# Minibinder variants against a bacterial DUF1805 domain-containing protein

The target was a DUF1805 domain-containing protein from bacteria.

Target sequence: MEINTKTYQTPNGLVEGVQTKWAGFNILLVTGSKGFLACPAIDIEACEGYGVAAAIVESTPDNPIGTLERFSNRKVTKANAKAKALGIEEGMDVTEAFALIA

Starting binder sequence: MSRRQRREAERMHRLFMRMYEEIMRETADDPGVQRRLDEFNREFNRTYREMMNSGPDDEEGERYARELRRILTFFILYDVAVAWAMARRRARNQ

Predicted complex (target, then binder):
Amino acid sequence: MEINTKTYQTPNGLVEGVQTKWAGFNILLVTGSKGFLACPAIDIEACEGYGVAAAIVESTPDNPIGTLERFSNRKVTKANAKAKALGIEEGMDVTEAFALIA
Amino acid sequence: MSRRQRREAERMHRLFMRMYEEIMRETADDPGVQRRLDEFNREFNRTYREMMNSGPDDEEGERYARELRRILTFFILYDVAVAWAMARRRARNQ
């Protein structure tokens, strides 16, 4: 199991990123006090029923996230109702969304 | 349950078991984590067994599939949280 971490600064405080590789998966998240952003492997609709604000970050075979360094220079592609209540929208820059979950 | 629902459930089960086996090995020295992982395993396999024994009703099959996706999602998130805690412990011990 491989684990990498990264801290991102926002105008509203710090958010923390984690990358975990295990069982053939590469899972990337960035978490703040109010919610998290994730790679598409995470089912954010499942999170909504528990009051968790969650949004998906753009990741495609030809433009994968791949690493925490590549996590921020891309767009939000989906947001659950709780994330939308924080002001997160589809098409938003990930760095803007970081400030909303901080 | 439809054939699509069965294939999805079987795929989720294989995935769950691969992750479960790896994280159980990585956390063999943490009884609290082991108990929590066992709870996920029991819940997933109980729901999986109930789905596989369900009748031909596709609506019932979809309710089970949603439950399996929920359990798998929170299991993945728990595994990431455990991995992160292990990384922080290693950093403190350096």

All structures and binding effects described here were computed, and none was measured.

## Step 1: D79V and W84V

The starting design, the first reference, received two mutations in helix 3. Binder D79 had rested against target W22, and binder W84 had spanned target T5, E16 and V18. With D79V and W84V installed, the design was predicted to be a far superior binder, and it became the reference.

V79 stayed against target W22, while V84 kept only target V18. Binder M19, E26 and T73 gained hydrogen bonds to target W22, M1 and D43, respectively, although a few other contacts lapsed. Valine probably suited the tryptophan ring better than a carboxylate, which is costly to shield from water, and less bulk at 84 may have let the helices settle. Neither mutation was tried alone.

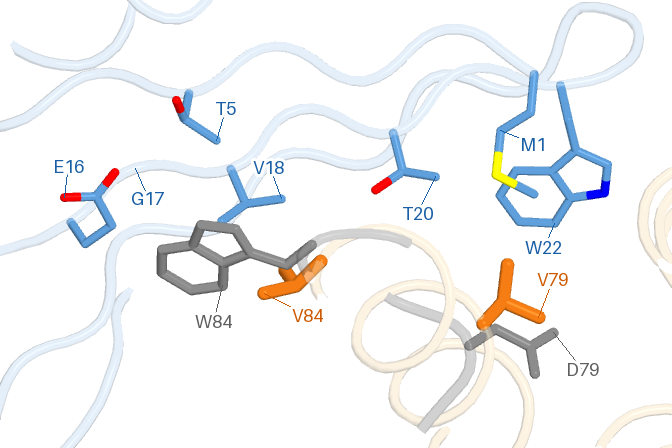
W84V and D79V near target T5, E16, V18 and W22, with old side chains in gray, new ones in orange and target residues in blue. The close-ups each come from a single predicted structure, whose polar contacts are dashed; the text counts only contacts that most of the models share.

## Step 2: E26A

Binder E26, in helix 1, had lain against target M1 and hydrogen-bonded to its backbone. The change was E26A, and the computed verdict was destabilizing for binding. The reference was kept.

A26 only grazed target M1, and binder V80 lost contact with target I27. Alanine has neither glutamate's reach nor its hydrogen-bonding group, which likely explained the loss.

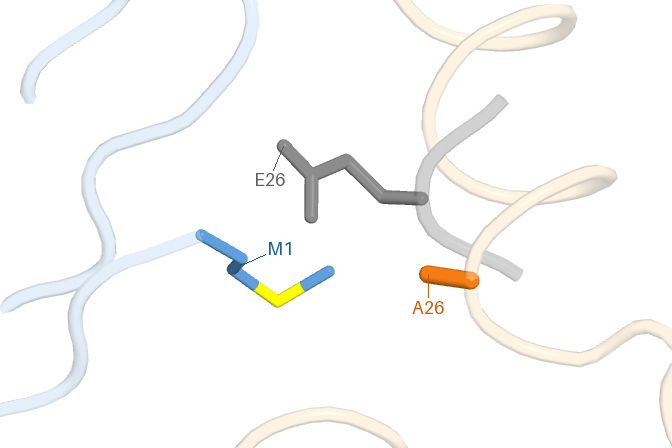
E26A beside target M1.

## Step 3: F74R and R90L

In helix 3, binder F74 had leaned on target A46 and Y50, while binder R90 had just brushed target I3. After F74R and R90L, the binder showed a large predicted loss in affinity relative to the reference, and both were dropped.

The variant could not be placed reliably on the target, so its contacts were unknown. Putting a charge where an aromatic ring had covered a largely nonpolar patch was a plausible cause, but R90L could also have contributed.

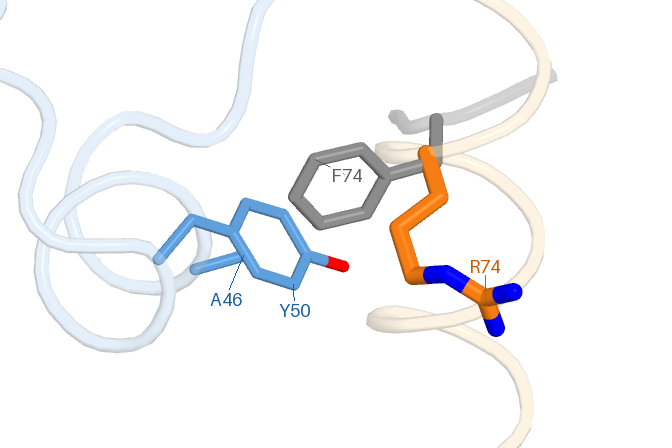
F74R with target A46 and Y50.

## Step 4: E26R and R66A

Binder E26, the hydrogen-bond partner of target M1, became arginine. Binder R66, in helix 3 and without a lasting target contact, became alanine. With E26R and R66A logged, modelled affinity for the target worsened greatly, and the reference stood.

No dependable binding arrangement emerged. Charge reversal beside target M1 seemed the likelier cause, though this step alone could not separate the mutations.

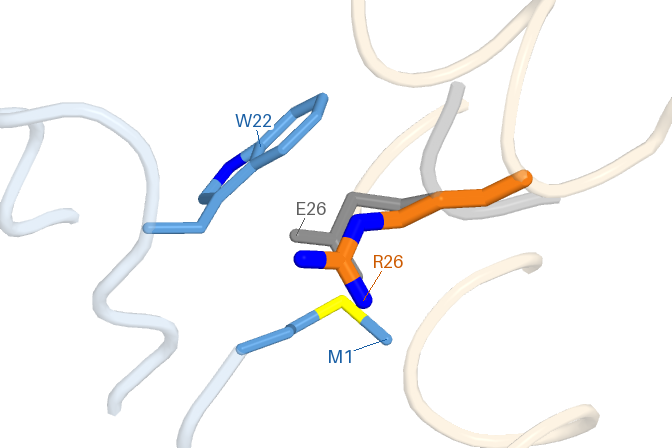
E26R with target M1 and W22.

## Step 5: M19Q

Binder M19, in helix 1, had nestled against target W22 and F25, with a backbone hydrogen bond to W22. When M19Q was introduced, the predicted verdict for binding was impairment, so methionine stayed.

Q19 still met both rings but lacked the backbone bond, while binder E22 regained a hydrogen bond to the backbone of target A23. Glutamine is close to methionine in length, but its polar amide was probably a poorer match for this aromatic surface.

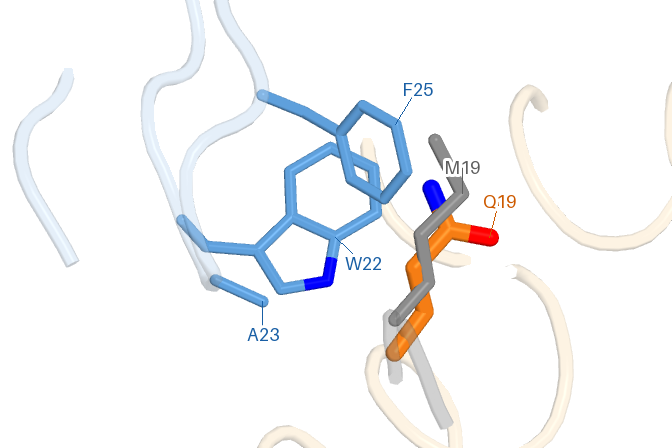
M19Q among target W22, A23 and F25.

## Step 6: I76L and L77I

In helix 3, binder I76 had contacted target I27 and I42, and binder L77 had also met I42. Applied to the reference, I76L and L77I were predicted to disfavor binding strongly, and the swap was not kept.

L76 retained both partners and added target W22, whereas I77 left target I42 and only skimmed target F36 and C47. Leucine and isoleucine are equal in size and similarly hydrophobic, so shape was the likely issue. Isoleucine branches nearer the backbone and may have fitted poorly at 77, though either mutation could have been responsible.

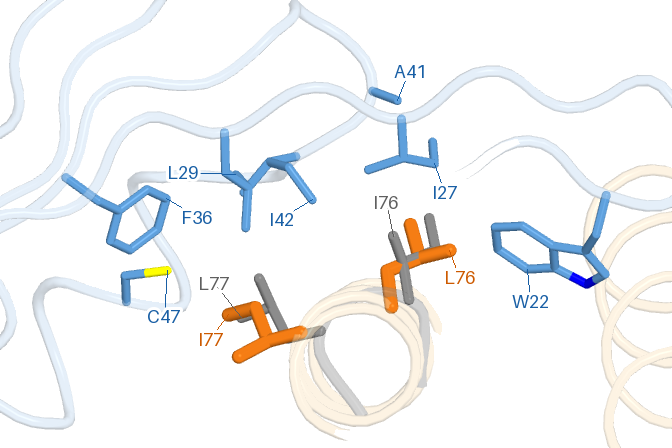
I76L and L77I with target W22, I27, F36, I42 and C47.

## Step 7: E26R

Binder E26, which had touched target M1 and bonded to its backbone, was changed to arginine on its own. With E26R installed, the design was predicted to be a far inferior binder, and the reference was unchanged.

R26 remained against target M1 without the hydrogen bond. This mutation was thus enough to produce a loss like that in step 4. Arginine fared worse than alanine had, perhaps because its positive charge sat near the amino terminus of the modelled target chain.

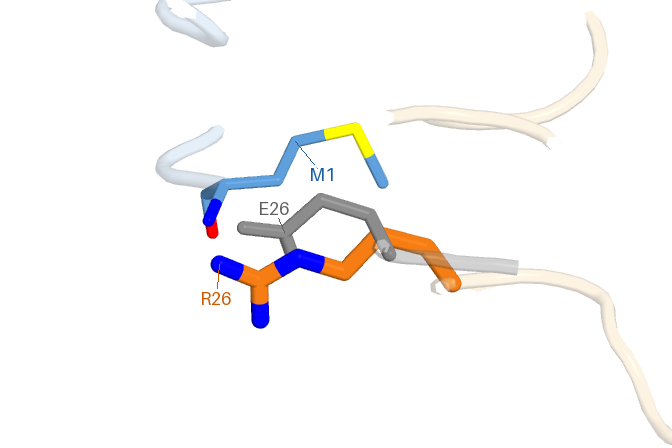
E26R next to target M1.

## Step 8: M19I and T73I

Binder M19 had engaged target W22 and F25, and binder T73, in helix 3, had hydrogen-bonded to the backbone of target D43. For the change to M19I and T73I, the computed verdict was strongly destabilizing for binding. Neither was carried forward.

The binder's placement was too uncertain to read contacts from. Isoleucine lacks threonine's hydroxyl and is shorter and stiffer than methionine, so either site might have suffered.

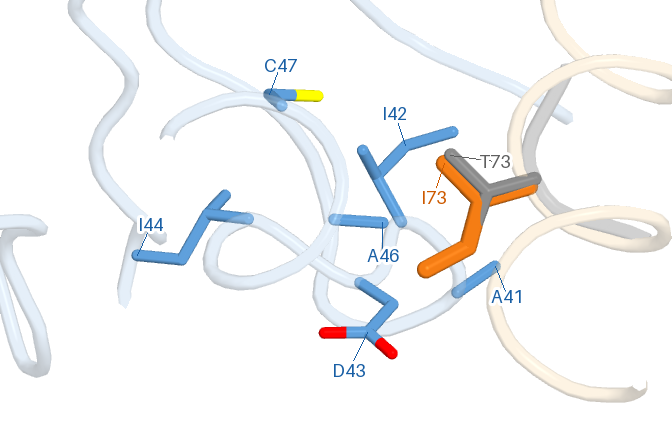
T73I near target I42, D43 and A46, with the variant laid onto the earlier design's pose.

## Step 9: R18V and M19R

In helix 1, binder R18 had hydrogen-bonded to the backbone of target A23 and lain along target F25, while binder M19 had met target W22 and F25. After R18V and M19R, the binder showed a predicted loss in affinity relative to the reference, which stayed in place.

Binder V18 scarcely reached target A23. R19 preserved methionine's contacts, including the backbone bond, and binder L77 picked up target L29. The lost interactions at 18 offered the visible explanation, but a charge at 19 may have carried its own cost.

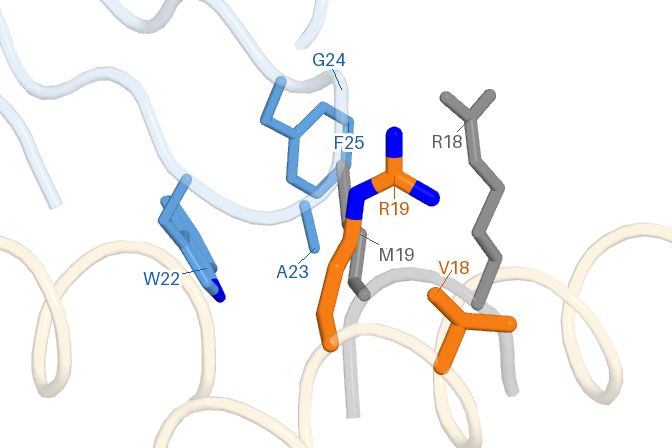
M19R and R18V with target W22, A23, G24 and F25.

## Step 10: L15I and E26R

Binder L15, in helix 1, had touched target F25, and binder E26 had bonded to target M1. With L15I and E26R logged, predicted affinity worsened sharply, and the pair was set aside.

I15 still touched target F25, and this time R26 kept the hydrogen bond to the M1 backbone. Binder L77 gained target L29, while binder V80 lost target I27. Since E26R alone had been very costly, it probably dominated here too, suggesting that the bond could not make up for arginine's charge or bulk. The effect of L15I remained unresolved.

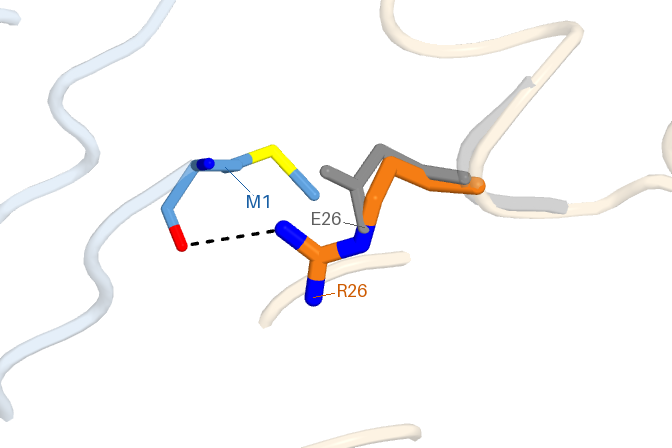
E26R at target M1, with the old binder laid onto the new pose.

## Step 11: V84M

Binder V84, in helix 3, had sat against V18 on a target strand. When V84M was introduced, the predicted verdict for binding was essentially no change, and the reference kept valine.

M84 met the same partner. Small shifts elsewhere went both ways: binder E22 gained a hydrogen bond to target A23, for example, while binder T73 lost its bond to target D43. Position 84 apparently tolerated a longer nonpolar side chain without profiting from it.

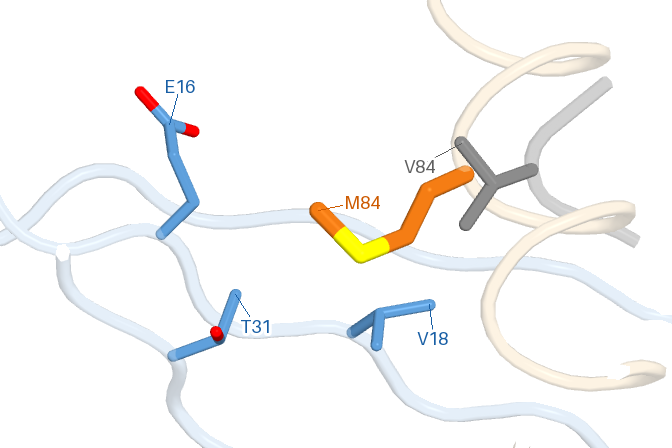
V84M with target E16, V18 and T31.

## Step 12: M86Y and A87L

Toward the end of helix 3, binder M86 had made only glancing contact with target M1, and binder A87 had rested on target I3. Applied to the reference, M86Y and A87L were predicted to favor binding, and this variant became the reference.

Y86 lay against target M1, and L87 kept the contact with target I3. The larger side chains probably covered more nonpolar surface at the start of the target chain, although their separate shares were unknown.

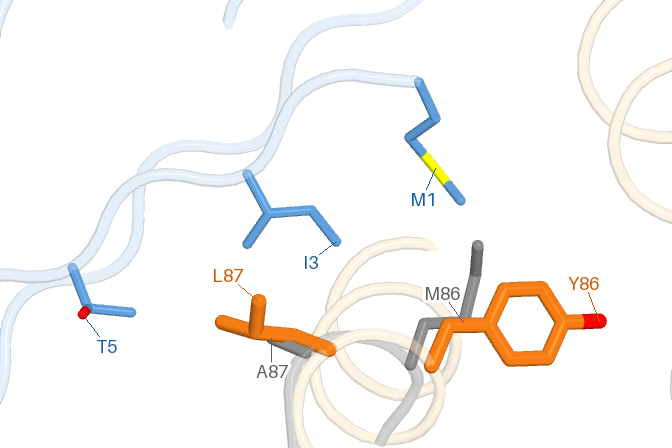
A87L and M86Y with target M1, I3 and T5.

## Step 13: R69K and T73H

Both helix 3 positions had engaged target D43, binder R69 through a salt bridge and binder T73 through a hydrogen bond to its backbone. With R69K and T73H installed, the design was predicted to be a much poorer binder and was discarded.

No trustworthy bound structure was obtained. Lysine keeps the charge but not arginine's hydrogen-bonding geometry, and histidine is bulkier than threonine, so either might have upset the fit around target D43.

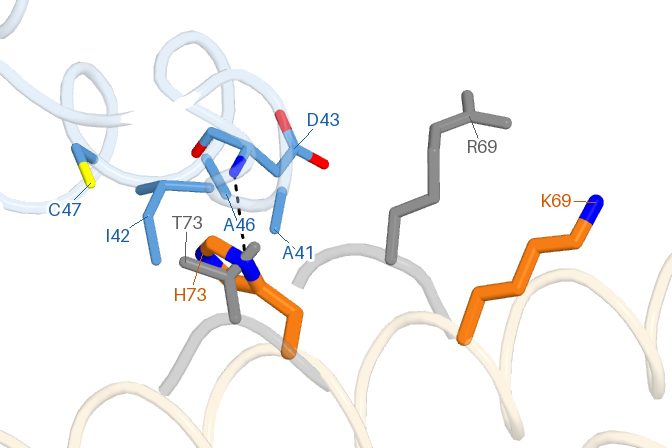
T73H and R69K near target I42, D43 and A46.

## Step 14: E22R and R70D

Binder E22, in helix 1, had touched target A23. Binder R70, in helix 3, had stretched across target A46 and Y50, hydrogen-bonding to the latter. The changes were E22R and R70D, and the computed verdict was severely destabilizing for binding, so the reference held.

The modelled complex was too doubtful to show why. Both mutations reversed a charge, and aspartate was probably too short to replace arginine against the target helix.

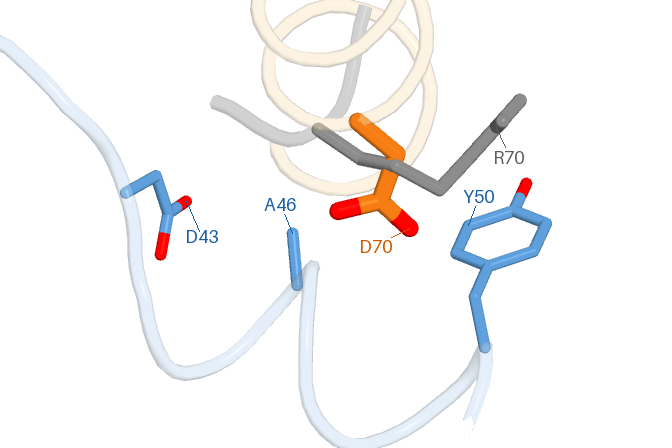
R70D with target D43, A46 and Y50.

## Step 15: A91R

Binder A91, near the end of helix 3, had made no consistent contact with the target. After A91R, the binder showed approximate parity with the reference in predicted affinity, and the mutation was not adopted.

R91 formed a hydrogen bond to target T5. Such a bond at the rim may have done little more than replace bonds to water while restraining a flexible side chain.

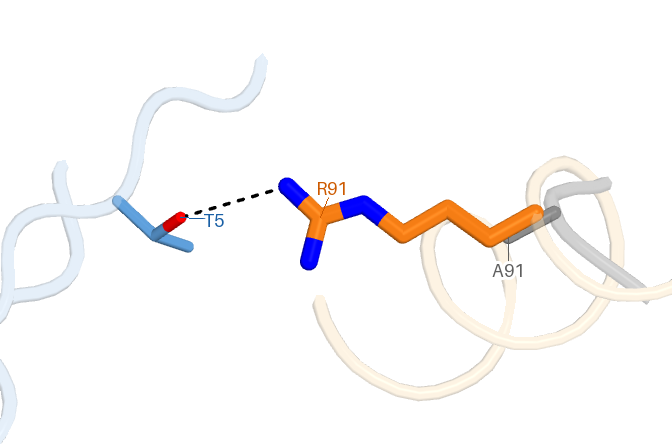
A91R beside target T5.

## Step 16: I23T and I76M

Binder I23, in helix 1, had contacted target M1 and W22, and binder I76 had fitted against target I27 and I42. With I23T and I76M logged, computed affinity worsened greatly, and both isoleucines were retained.

T23 traded its nonpolar contacts for a hydrogen bond to target W22, and M76 kept only target I27. Binder M19 lost its backbone bond to target W22, and binder Y86 parted from target M1. Poorer hydrophobic packing at one or both sites was the likely cause.

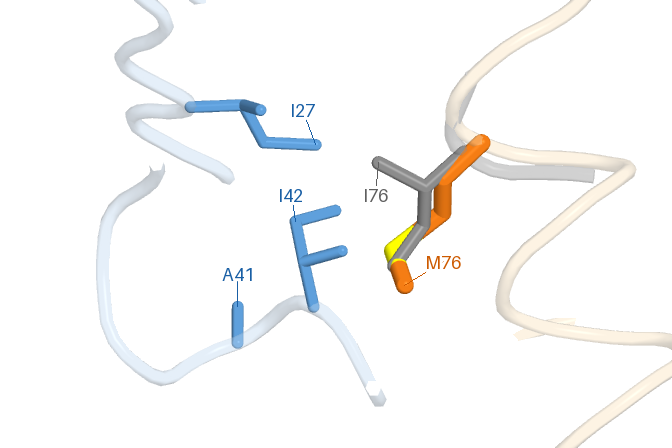
I76M with target I27, A41 and I42.

## Step 17: L15D

Binder L15, in helix 1, had leaned against target F25. When L15D was introduced, the predicted verdict for binding was improvement, and the variant became the reference.

D15 still touched target F25. Binder E22 gained contact with target W22 and binder V80 with target V18, while binder Y86 lost target M1. These contacts did not clearly explain the gain, since aspartate is not an obvious partner for phenylalanine. A small shift in how the helices sat was one possibility.

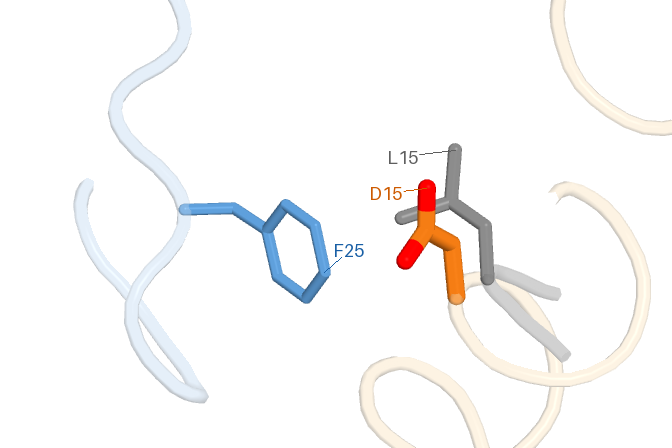
L15D beside target F25.

## The best design

The step 17 variant was the best overall, with predicted binding far better than that of the starting design. It carried L15D, D79V, W84V, M86Y and A87L.

Final binder sequence: MSRRQRREAERMHRDFMRMYEEIMRETADDPGVQRRLDEFNREFNRTYREMMNSGPDDEEGERYARELRRILTFFILYVVAVAVAYLRRRARNQ

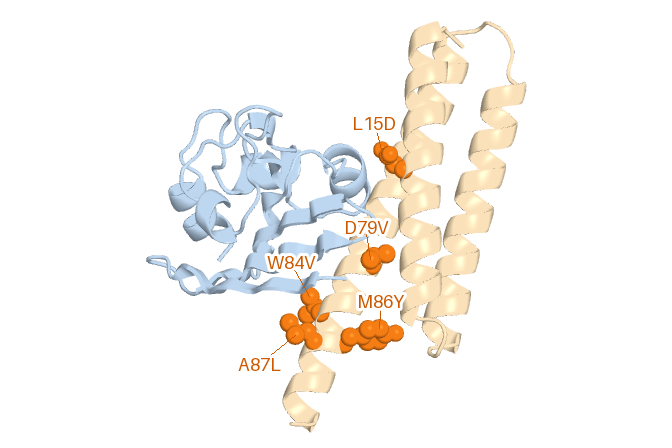
The whole final complex, with the target in pale blue, the binder in pale orange and side chains that differ from the start as orange spheres.

## What this target wants from a binder

The predictions favored a closely fitted nonpolar face on binder helix 3. Binder F74 covered target A46 and Y50, while binder I76, L77 and V80 met the patch formed by target V18, I27, L29, F36 and I42. Valines at 79 and 84 were favored as a pair, with methionine tolerated at 84. Y86 and L87 were likewise favored together, and binder A83 and L87 ended up against target I3.

On helix 1, the predictions favored methionine at 19 against target W22 and F25, aspartate over leucine at 15, and glutamate at 26 beside target M1. The best design also kept nonpolar I23 against target M1, along with polar links from binder R18 to target A23 and from binder R69 and T73 to target D43.

The clearest things to avoid, for predicted binding, were arginine or alanine at binder position 26 and glutamine at 19. Paired mutations argued less directly against reshaping 76 and 77, placing a charge at 74, making 23 polar, shortening 18, reversing the charges at 22 and 70, or altering 69 and 73. An added hydrogen bond at the rim brought no clear predicted gain.